Client: A helical leucine, touched by three antibody side chains, marks this site on an ASCH domain-containing protein from an unclassified Arthrobacter.

The target is: MTYYTGSQAAAGQGGVLISIRTRFVRAILDGSKTFELRRKVPRHAAGLDIIVYSSGGDKAIVARAKVSEVATGTPEAIWNQFEIHLGVTRKEFDDYFLGAEVAHALKLENVTASQRPVPLTELRTDHGLEPPQSWRYLQADSYARLLATVNEDHSSH

The starting antibody Fv is: VH: QVQLVESGGGVVQPGRSLRLSCAASGFTFSSYFMHWVRQAPGKGLEWVAVIFNGGLYKYYADSVKGRFTISRDNSKNTLYLQMNSLRAEDTAVYYCARNGGPGSVQSNYLAIWGQGTMVTVSS VL: DIQMTQSPSTLSASVGDRVTITCRASQSIDNKLAWYQQKPGKAPKLLIYKASTLQSGVPLRFSGSGSGTEFTLTISSLQPDDFATYYCQQLRIPLTFGQGTKVEIK

Predicted starting complex, target first:
């Protein structure tokens, strides 16, 4: 089991847009899921700020968080260490990691719900972005603009 | 001064409906999760529901699921609880409460409480 | 759902006593626990969040400790204003409270 913790990203750096199925987003939001699972992660994932696109039902950006820690190991080691925090059944876990020798668990901290959802149509038309299949880097200016939209108080006209 | 004021309580017969309101002031209402918590006479606290700052996500206690609806109007700084199909066991003081940090999933401690409004469900 | 079991249900104590209240979670909740004080006819008041962080304006005689499944609220020297009912609460949705501990004057 290998753990990575990240330095705080410098101000003005980009972030990551990550796609998570709506069912698992709801588990992140209710607090039962504090680790996100991936077969592959960004090279410097620990310490990254992420914006969460809820794929499937919501089809919108709904949250942001910080990846404070990345644990890397075999799927079995990750399950044994984190099972109660993963928000998945053993069967779901095994299906996702079928054939994998390495699994990554990304610890999510500072999880913040957006002021309003940013729907897929707005992401495309106003930001020129497609949600990734898994995750994608955002350049600093794109990230800053999207983050401002995510934090917008829509009591304004 | 941060304040929450509940209203709409009263005496109703089983099977009837009530709508509770909670007026918020002194903070940016639209940034916070809002909760309803109830307390039956002489009993402990029971969480009822939460609505997230944007109004998209709502969660309910199993005891009220399908009968109660939480909602908010951020332009009026008001939280609501629509209570349908009321039962005797819904008799309680109903408090509205604000979470501890703006938009924060990890801050579901209840930092600000109203004084409560009494709902009595009896024949 | 995460069940919170609070003990004791009632305790009698004198002014100046050290009072300890315990709260046990049915599964690990890390430090995601809050404590409240409630006086008759009043709304609850937040005392402690994240297991050990004192809310602004709460007297220093109150402290919280614990993580995982077992948590403690301590009043180091009980004062007349401290006779009340105390509740623990875990922060995952659905939120759940302990049954309460009534602290009575001996």
């Amino acid at each position: 089991m290998t753990y990575y913790t990240g330095s705080q990203a410098a101000a003005g750096q980009g972030g990551v847009l990550i796609s998570i199925r709506t069912r698992f987003v709801r588990a992140i939001l209710d607090g039962s899921k504090t680790f996100e699972l991936r077969r592959k992660v960004p090279r410097h994932a620990a310490g990254l700020d992420i914006i969460v696109y809820s794929s499937g039902g919501d089809k919108a950006i709904v949250a942001r968080a910080k990846v404070s820690e990345v644990a890397t190991g075999t799927p079995e080691a990750i399950w044994n260490q984190f099972e109660i925090h993963l928000g998945v059944t053993r069967k779901e876990f095994d299906d996702y990691f079928l054939g994998a020798e390495v699994a990554h668990a990304l610890k999510l901290e500072n999880v913040t719900a957006s002021q309003r959802p940013v729907p897929l149509t707005e992401l495309r038309t106003d930001h020129g972005l497609e949600p990734p299949q898994s995750w994608r880097y955002l350049q600093a200016d794109s990230y800053a603009r999207l983050l401002a939209t995510v934090n917008e108080d829509h009591s304004s006209h | 001064q941060v304040q929450l004021v509940e209203s709409g309580g009263g005496v109703v017969q089983p099977g009837r409906s009530l709508r509770l309101s909670c007026a918020a002031s002194g903070f940016t209402f639209s940034s916070y999760f809002m909760h309803w918590v109830r307390q039956a006479p002489g009993k402990g606290l029971e969480w009822v529901a939460v609505i997230f700052n944007g109004g998209l996500y709502k969660y309910y206690a199993d005891s009220v699921k399908g009968r109660f609806t939480i909602s908010r109007d951020n332009s009026k700084n008001t939280l609501y609880l629509q209570m349908n199909s009321l039962r005797a066991e819904d008799t309680a003081v109903y408090y509205c409460a604000r979470n501890g940090g703006p938009g924060s999933v990890q801050s579901n401690y209840l930092a600000i409480w109203g004084q409560g409004t009494m709902v009595t469900v009896s024949s | 759902d995460i069940q919170m079991t609070q003990s004791p249900s009632t305790l009698s104590a004198s002014v100046g006593d050290r009072v300890t209240i315990t709260c046990r979670a049915s599964q690990s909740i890390d430090n995601k626990l809050a404590w409240y004080q409630q006086k008759p006819g009043k709304a609850p008041k937040l005392l402690i969040y994240k297991a050990s962080t004192l809310q602004s304006g709460v007297p220093l005689r109150f402290s919280g400790s614990g993580s995982g499944t077992e948590f403690t609220l301590t009043i180091s020297s009980l004062q007349p204003d401290d006779f009340a009912t105390y509740y623990c609460q875990q922060l995952r949705i659905p939120l759940t409270f302990g049954q309460g501990t009534k602290v009575e004057i001996k």

Consultant: Every structure and outcome here is computed, and none is confirmed by experiment. HC and LC mark the binder's heavy and light chains, and residues without either label are the target's. Numbering is sequential along each chain.

Client: What happens with HC F52Y/Y59Q and LC R92S/I93F?

Consultant: The mutant ranks far worse than the start, our first parent. In the parent, HC Phe52 rests against that leucine, Leu29, and Ala113, while the other three residues cover Arg26, Asp30 and Gly31. The mutant has no reliable pose, so no single substitution can be blamed.

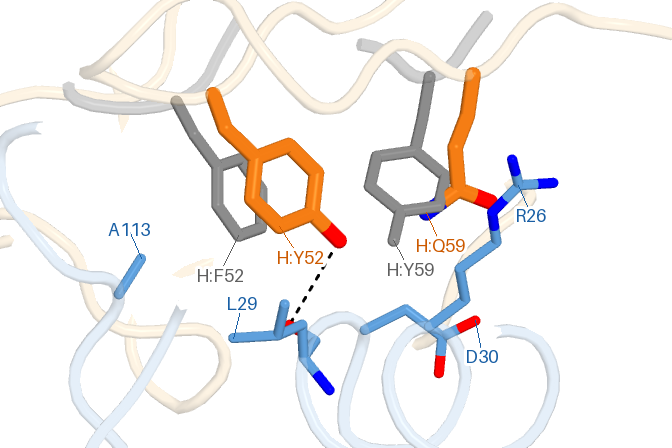
HC F52Y/Y59Q near Arg26, Leu29, Asp30 and Ala113, with old side chains gray, new ones orange and target residues blue. Here and below, any dashes link polar atoms that lie close in one sampled model; the text counts only contacts that most of the models share.

Client: And HC F52E/Y59K with LC I93V?

Consultant: It comes out far behind and cannot be placed with confidence. Charges replace two contacting rings, plausibly costing the nonpolar cover over Leu29 and HC Tyr59's hydrogen bond to the Arg26 backbone.

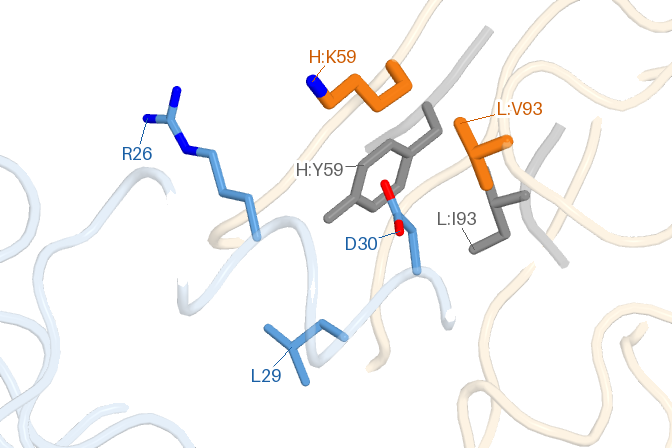
HC Y59K and LC I93V beside Arg26, Leu29 and Asp30.

Client: How about HC F33L/L56R/K58T/V105L?

Consultant: This ranks far worse. The original residues touch Ala113, Pro117, Arg26 and, through HC Val105, Leu29 and Val111. Without a trustworthy pose, it is unclear which change matters.

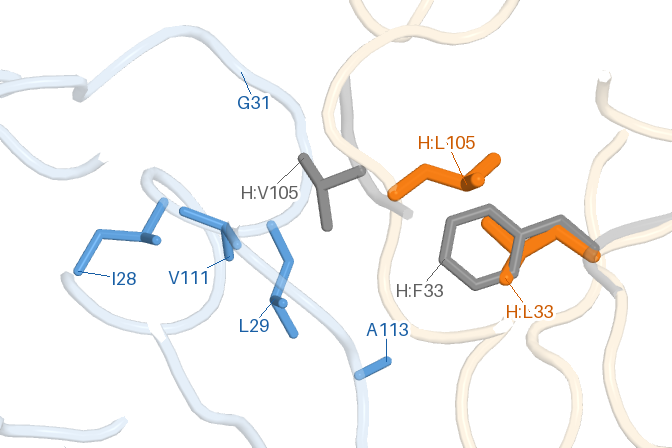
HC F33L/V105L, laid onto the parent's pose, near Leu29, Val111 and Ala113.

Client: What does HC N53I/P102H do?

Consultant: It falls far behind in the prediction. HC Asn53 hydrogen-bonds to the Ala113 backbone, whereas isoleucine only lies against Ala113, Ser114 and Gln115. HC position 102 grazes Thr112 either way, so the lost polar partner is the likelier cause.

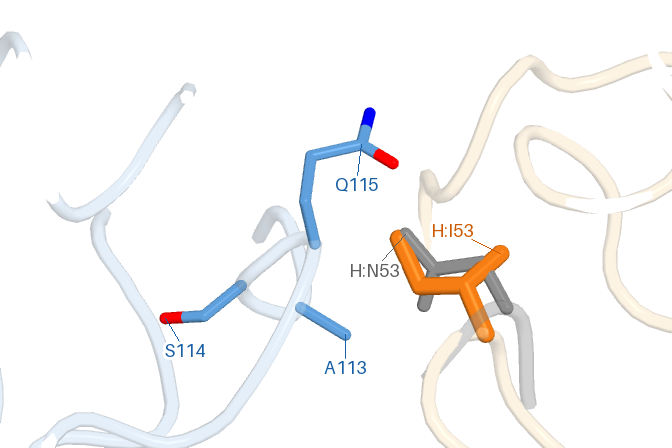
HC N53I against Ala113, Ser114 and Gln115.

Client: And HC S31R/L56Y?

Consultant: That ranks better and becomes the parent. HC Tyr56 keeps leucine's contact with Pro117 and adds Arg116, so the broader ring may help. HC Arg31 loses serine's hydrogen bond to Gln115, but HC Asn53 gains one there. HC Tyr57's bond to Asp58 disappears.

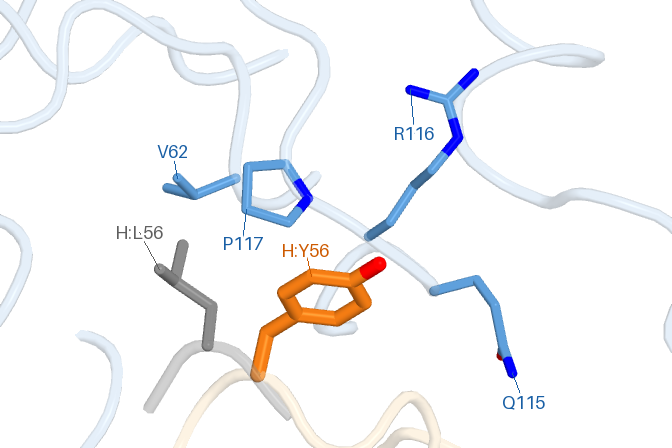
HC L56Y near Val62, Arg116 and Pro117.

Client: Where does HC G54N/S104Q/S107A land?

Consultant: Ahead in the prediction, so all three carry forward. HC Asn54 hydrogen-bonds to the Ser114 backbone, where glycine merely brushed neighbouring Gln115. HC Gln104 makes only glancing contact, and HC Ala107 nothing steady. HC Tyr56 leaves Arg116, and both it and HC Tyr57 now bond to Asp58. These gains may outweigh HC Gln106's lost bond to Asn110.

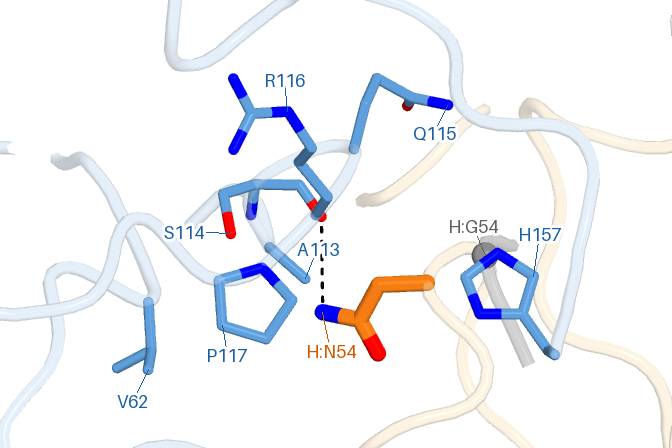
HC G54N beside Ser114, Gln115 and Arg116.

Client: What about HC V105F with LC D30G?

Consultant: It ranks far worse, with no dependable pose. HC Val105 sits against Leu29 and Val111 while pairing backbones with Val111, and a ring may be too bulky there. LC Asp30 only skims His85, though its replacement cannot be cleared of blame.

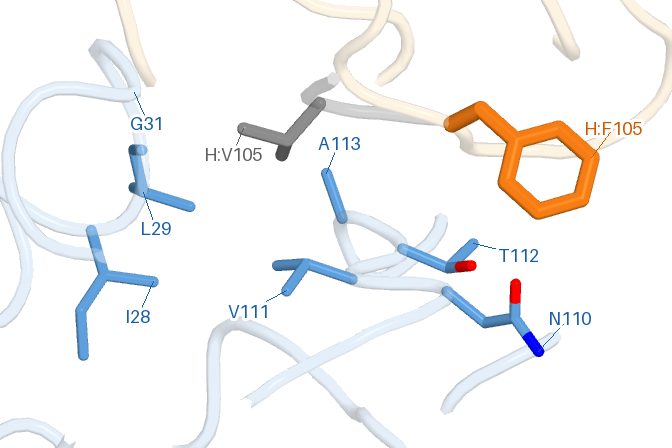
HC V105F, laid onto the parent's pose, near Ile28, Leu29 and Val111.

Client: And HC F33I/F52Y/G103R with LC I93V?

Consultant: The mutant comes out far behind. HC positions 33 and 52 both lose Ala113, and HC Arg31 and Asn53 lose bonds to Gln115. New bonds from HC Tyr52 to the Leu29 backbone and HC Arg103 to Asn151 apparently cannot compensate. LC Val93 keeps the Asp30 contacts.

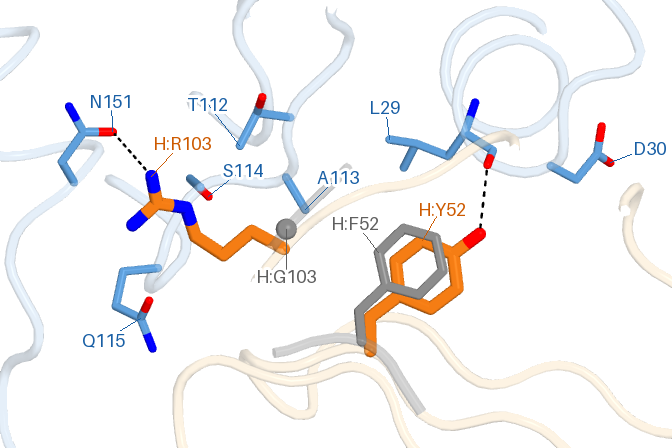
HC F52Y/G103R among Leu29, Ala113, Gln115 and Asn151.

Client: How does HC Y59D/G103N/Q104I with LC D30Q fare?

Consultant: It ranks far worse. HC Asp59 gives up tyrosine's contacts with Arg26 and Asp30, and its charge may be unwelcome near that target aspartate. HC Asn103 adds a bond to the Ala113 backbone, but HC Arg31 loses Gln115 and Asn151. The other two positions remain marginal.

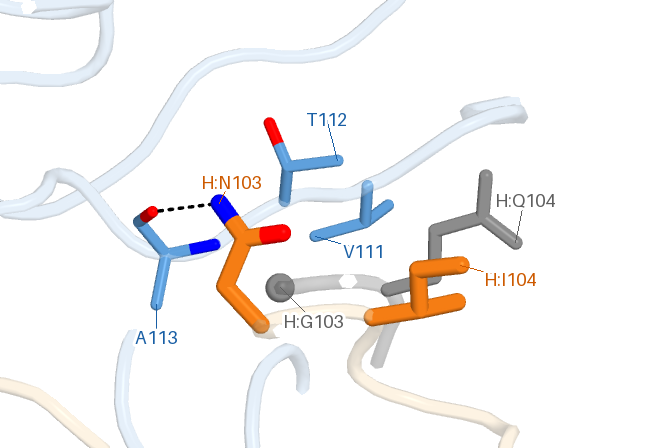
HC G103N/Q104I along Val111, Thr112 and Ala113.

Client: What of HC Y56F with LC K32L?

Consultant: It ranks about level, and the parent stays. HC Phe56 loses the hydrogen bond to Asp58 but still lies against Asp58 and Pro117, adding Val62. The ring seems to matter more than the hydroxyl. LC position 32 has no steady contact either way.

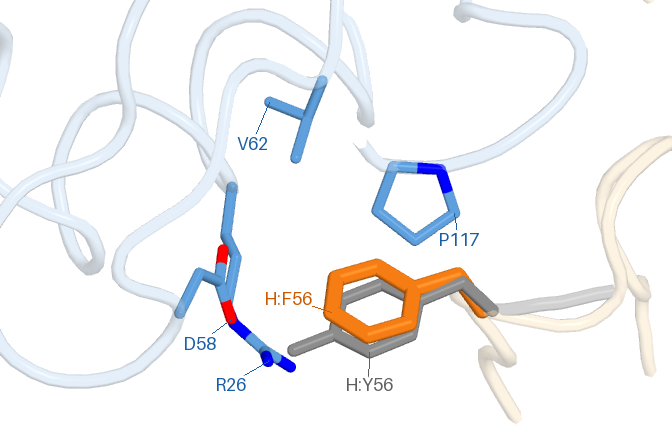
HC Y56F near Asp58, Val62 and Pro117.

Client: And HC G103R/A111D with LC K32N?

Consultant: Essentially a tie, so nothing carries forward. HC Arg103 keeps glycine's backbone pairing with Ala113 and reaches Thr112, Gln115 and Asn151. Perhaps offsetting that, HC Ser30 loses Asp153 and HC Arg31 loses Gln115. Neither of the other substitutions touches the target steadily.

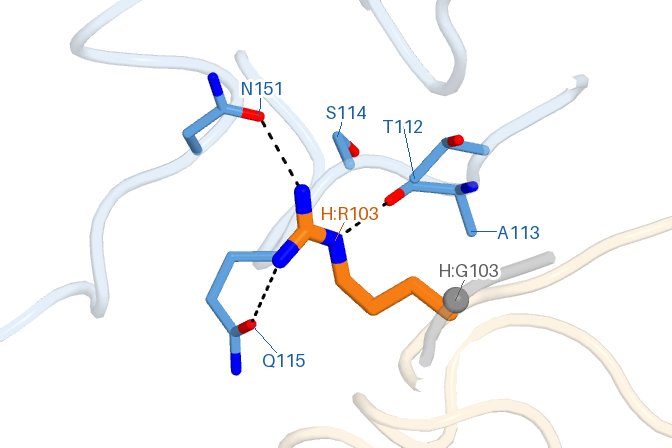
HC G103R beside Thr112, Ala113, Gln115 and Asn151.

Client: What follows from HC F52S/N53D?

Consultant: It comes out far behind, without a credible pose. Serine is probably too small to bridge Leu29 and Ala113 as phenylalanine does, and aspartate lacks the hydrogen-bond donor of the asparagine that meets Gln115. Either could be responsible.

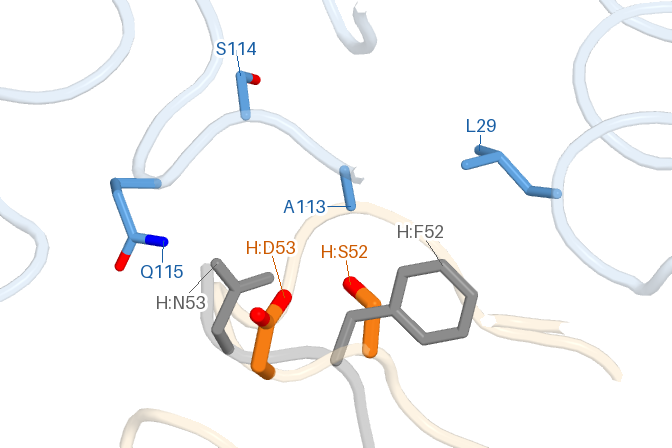
HC F52S/N53D near Leu29, Ala113 and Gln115.

Client: How about HC S30D/Y57H?

Consultant: The ranking hardly moves, and the parent stands. HC His57 keeps Leu29 and Val62 but drops Arg26 and Asp58. HC Asp30 trades a hydrogen bond with Asp153 for a close like charge. The contacts do not explain why this costs so little.

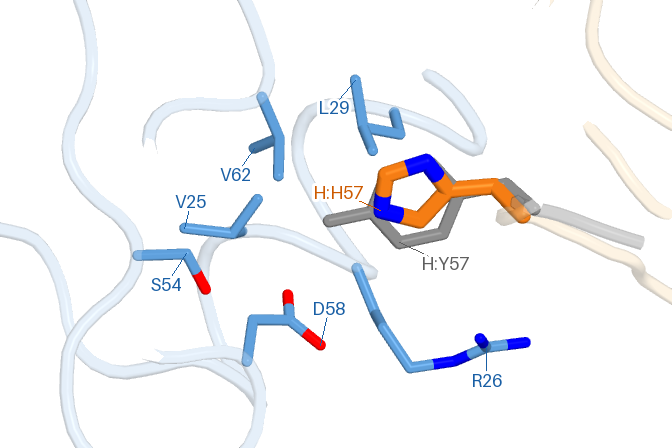
HC Y57H among Arg26, Leu29, Asp58 and Val62.

Client: And HC N54D/G101A/G103R with LC K32N?

Consultant: This ranks better and is the new parent. HC Arg103 stretches along Thr112, Ala113 and Gln115, keeping the backbone pairing and bonding to Asn151 and the Ala113 and Val150 backbones. HC Asp54 exchanges the Ser114 bond for contact with Arg116, whose opposite charge may suit it. HC Ala101 and LC Asn32 make no steady contact. Since HC Arg103 also appears in a tie and a large loss, the credit belongs to the combination.

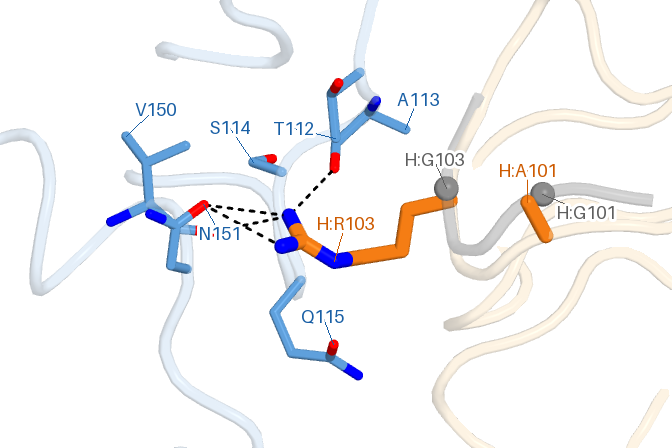
HC G101A/G103R near Ala113, Gln115, Val150 and Asn151.

Client: What does HC F52T with LC I93F give?

Consultant: A mutant that ranks worse. HC Thr52 loses both Leu29 and Ala113, while LC Phe93 preserves the Asp30 contacts, which points to the missing HC ring.

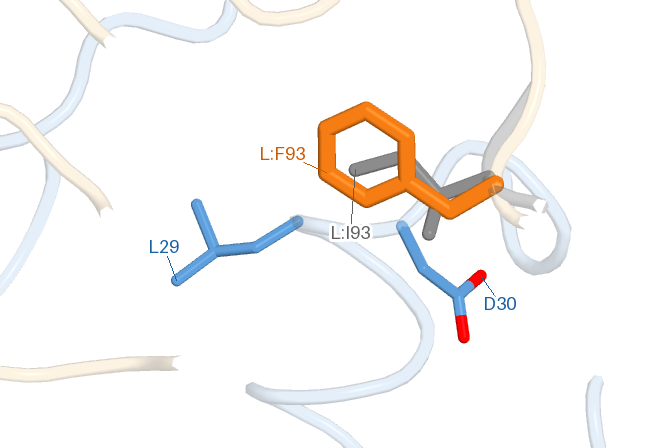
LC I93F beside Leu29 and Asp30.

Client: And HC S30G/F33M/Y57V?

Consultant: It comes out about even and is not kept. HC Gly30 retains the backbone bond to Gln115, HC Met33 only brushes Ala113, and HC Val57 holds Arg26 and Leu29 while losing Asp58 and Val62. New packing elsewhere, including HC Tyr59 against Leu29, may compensate.

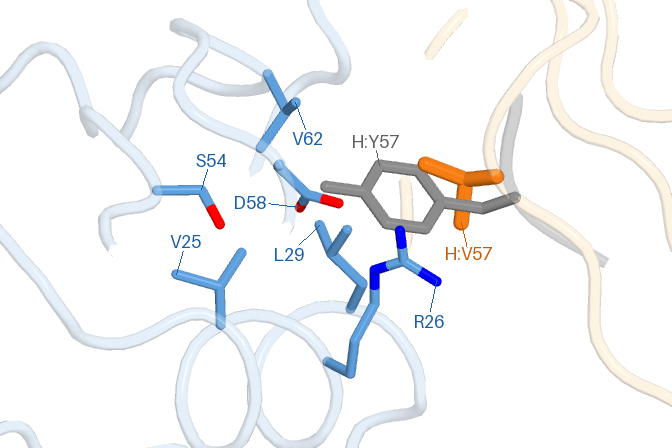
HC Y57V near Arg26, Leu29, Asp58 and Val62.

Client: Which design is best overall?

Consultant: The one carrying HC S31R/G54D/L56Y/G101A/G103R/S104Q/S107A and LC K32N. It ranks far better than the start, with a confidently predicted interface.

Its sequence is: VH: QVQLVESGGGVVQPGRSLRLSCAASGFTFSRYFMHWVRQAPGKGLEWVAVIFNDGYYKYYADSVKGRFTISRDNSKNTLYLQMNSLRAEDTAVYYCARNGAPRQVQANYLAIWGQGTMVTVSS VL: DIQMTQSPSTLSASVGDRVTITCRASQSIDNNLAWYQQKPGKAPKLLIYKASTLQSGVPLRFSGSGSGTEFTLTISSLQPDDFATYYCQQLRIPLTFGQGTKVEIK

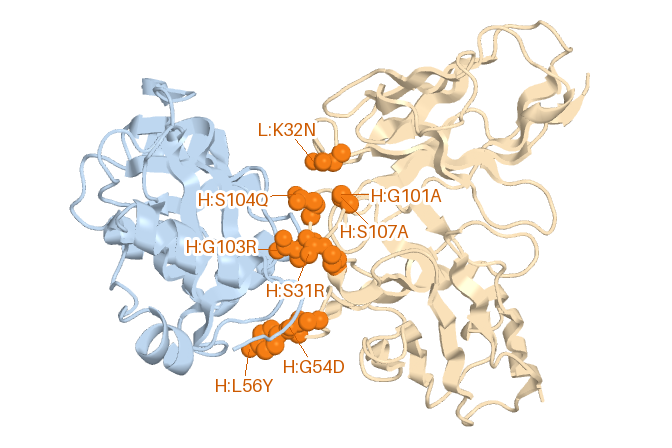
The whole final complex, with the target pale blue, the binder pale orange and side chains that differ from the start as orange spheres.

Client: So what does this target want from a binder?

Consultant: The predictions favor nonpolar cover over Leu29, Val111 and Ala113, supplied by phenylalanine at HC 52 and a compact valine at HC 105, with HC Tyr59 beside Arg26 and Asp30. Backbone pairing from HC 103 and 105 holds the target loop, and LC 93 pairs likewise with Asp30. HC Asn53 provides a polar partner for the loop's backbone.

Around that core, they favor an aromatic ring at HC 56 against Pro117 and, in combination, HC Asp54 by Arg116 with HC Arg103 reaching Asn151. HC 30 and 57 appear tolerant.

They argue against shrinking HC 52 or making it polar, enlarging HC 105, and replacing HC Asn53 or Tyr59. Every such mutant falls behind, although each carries other substitutions, so these preferences remain inferences.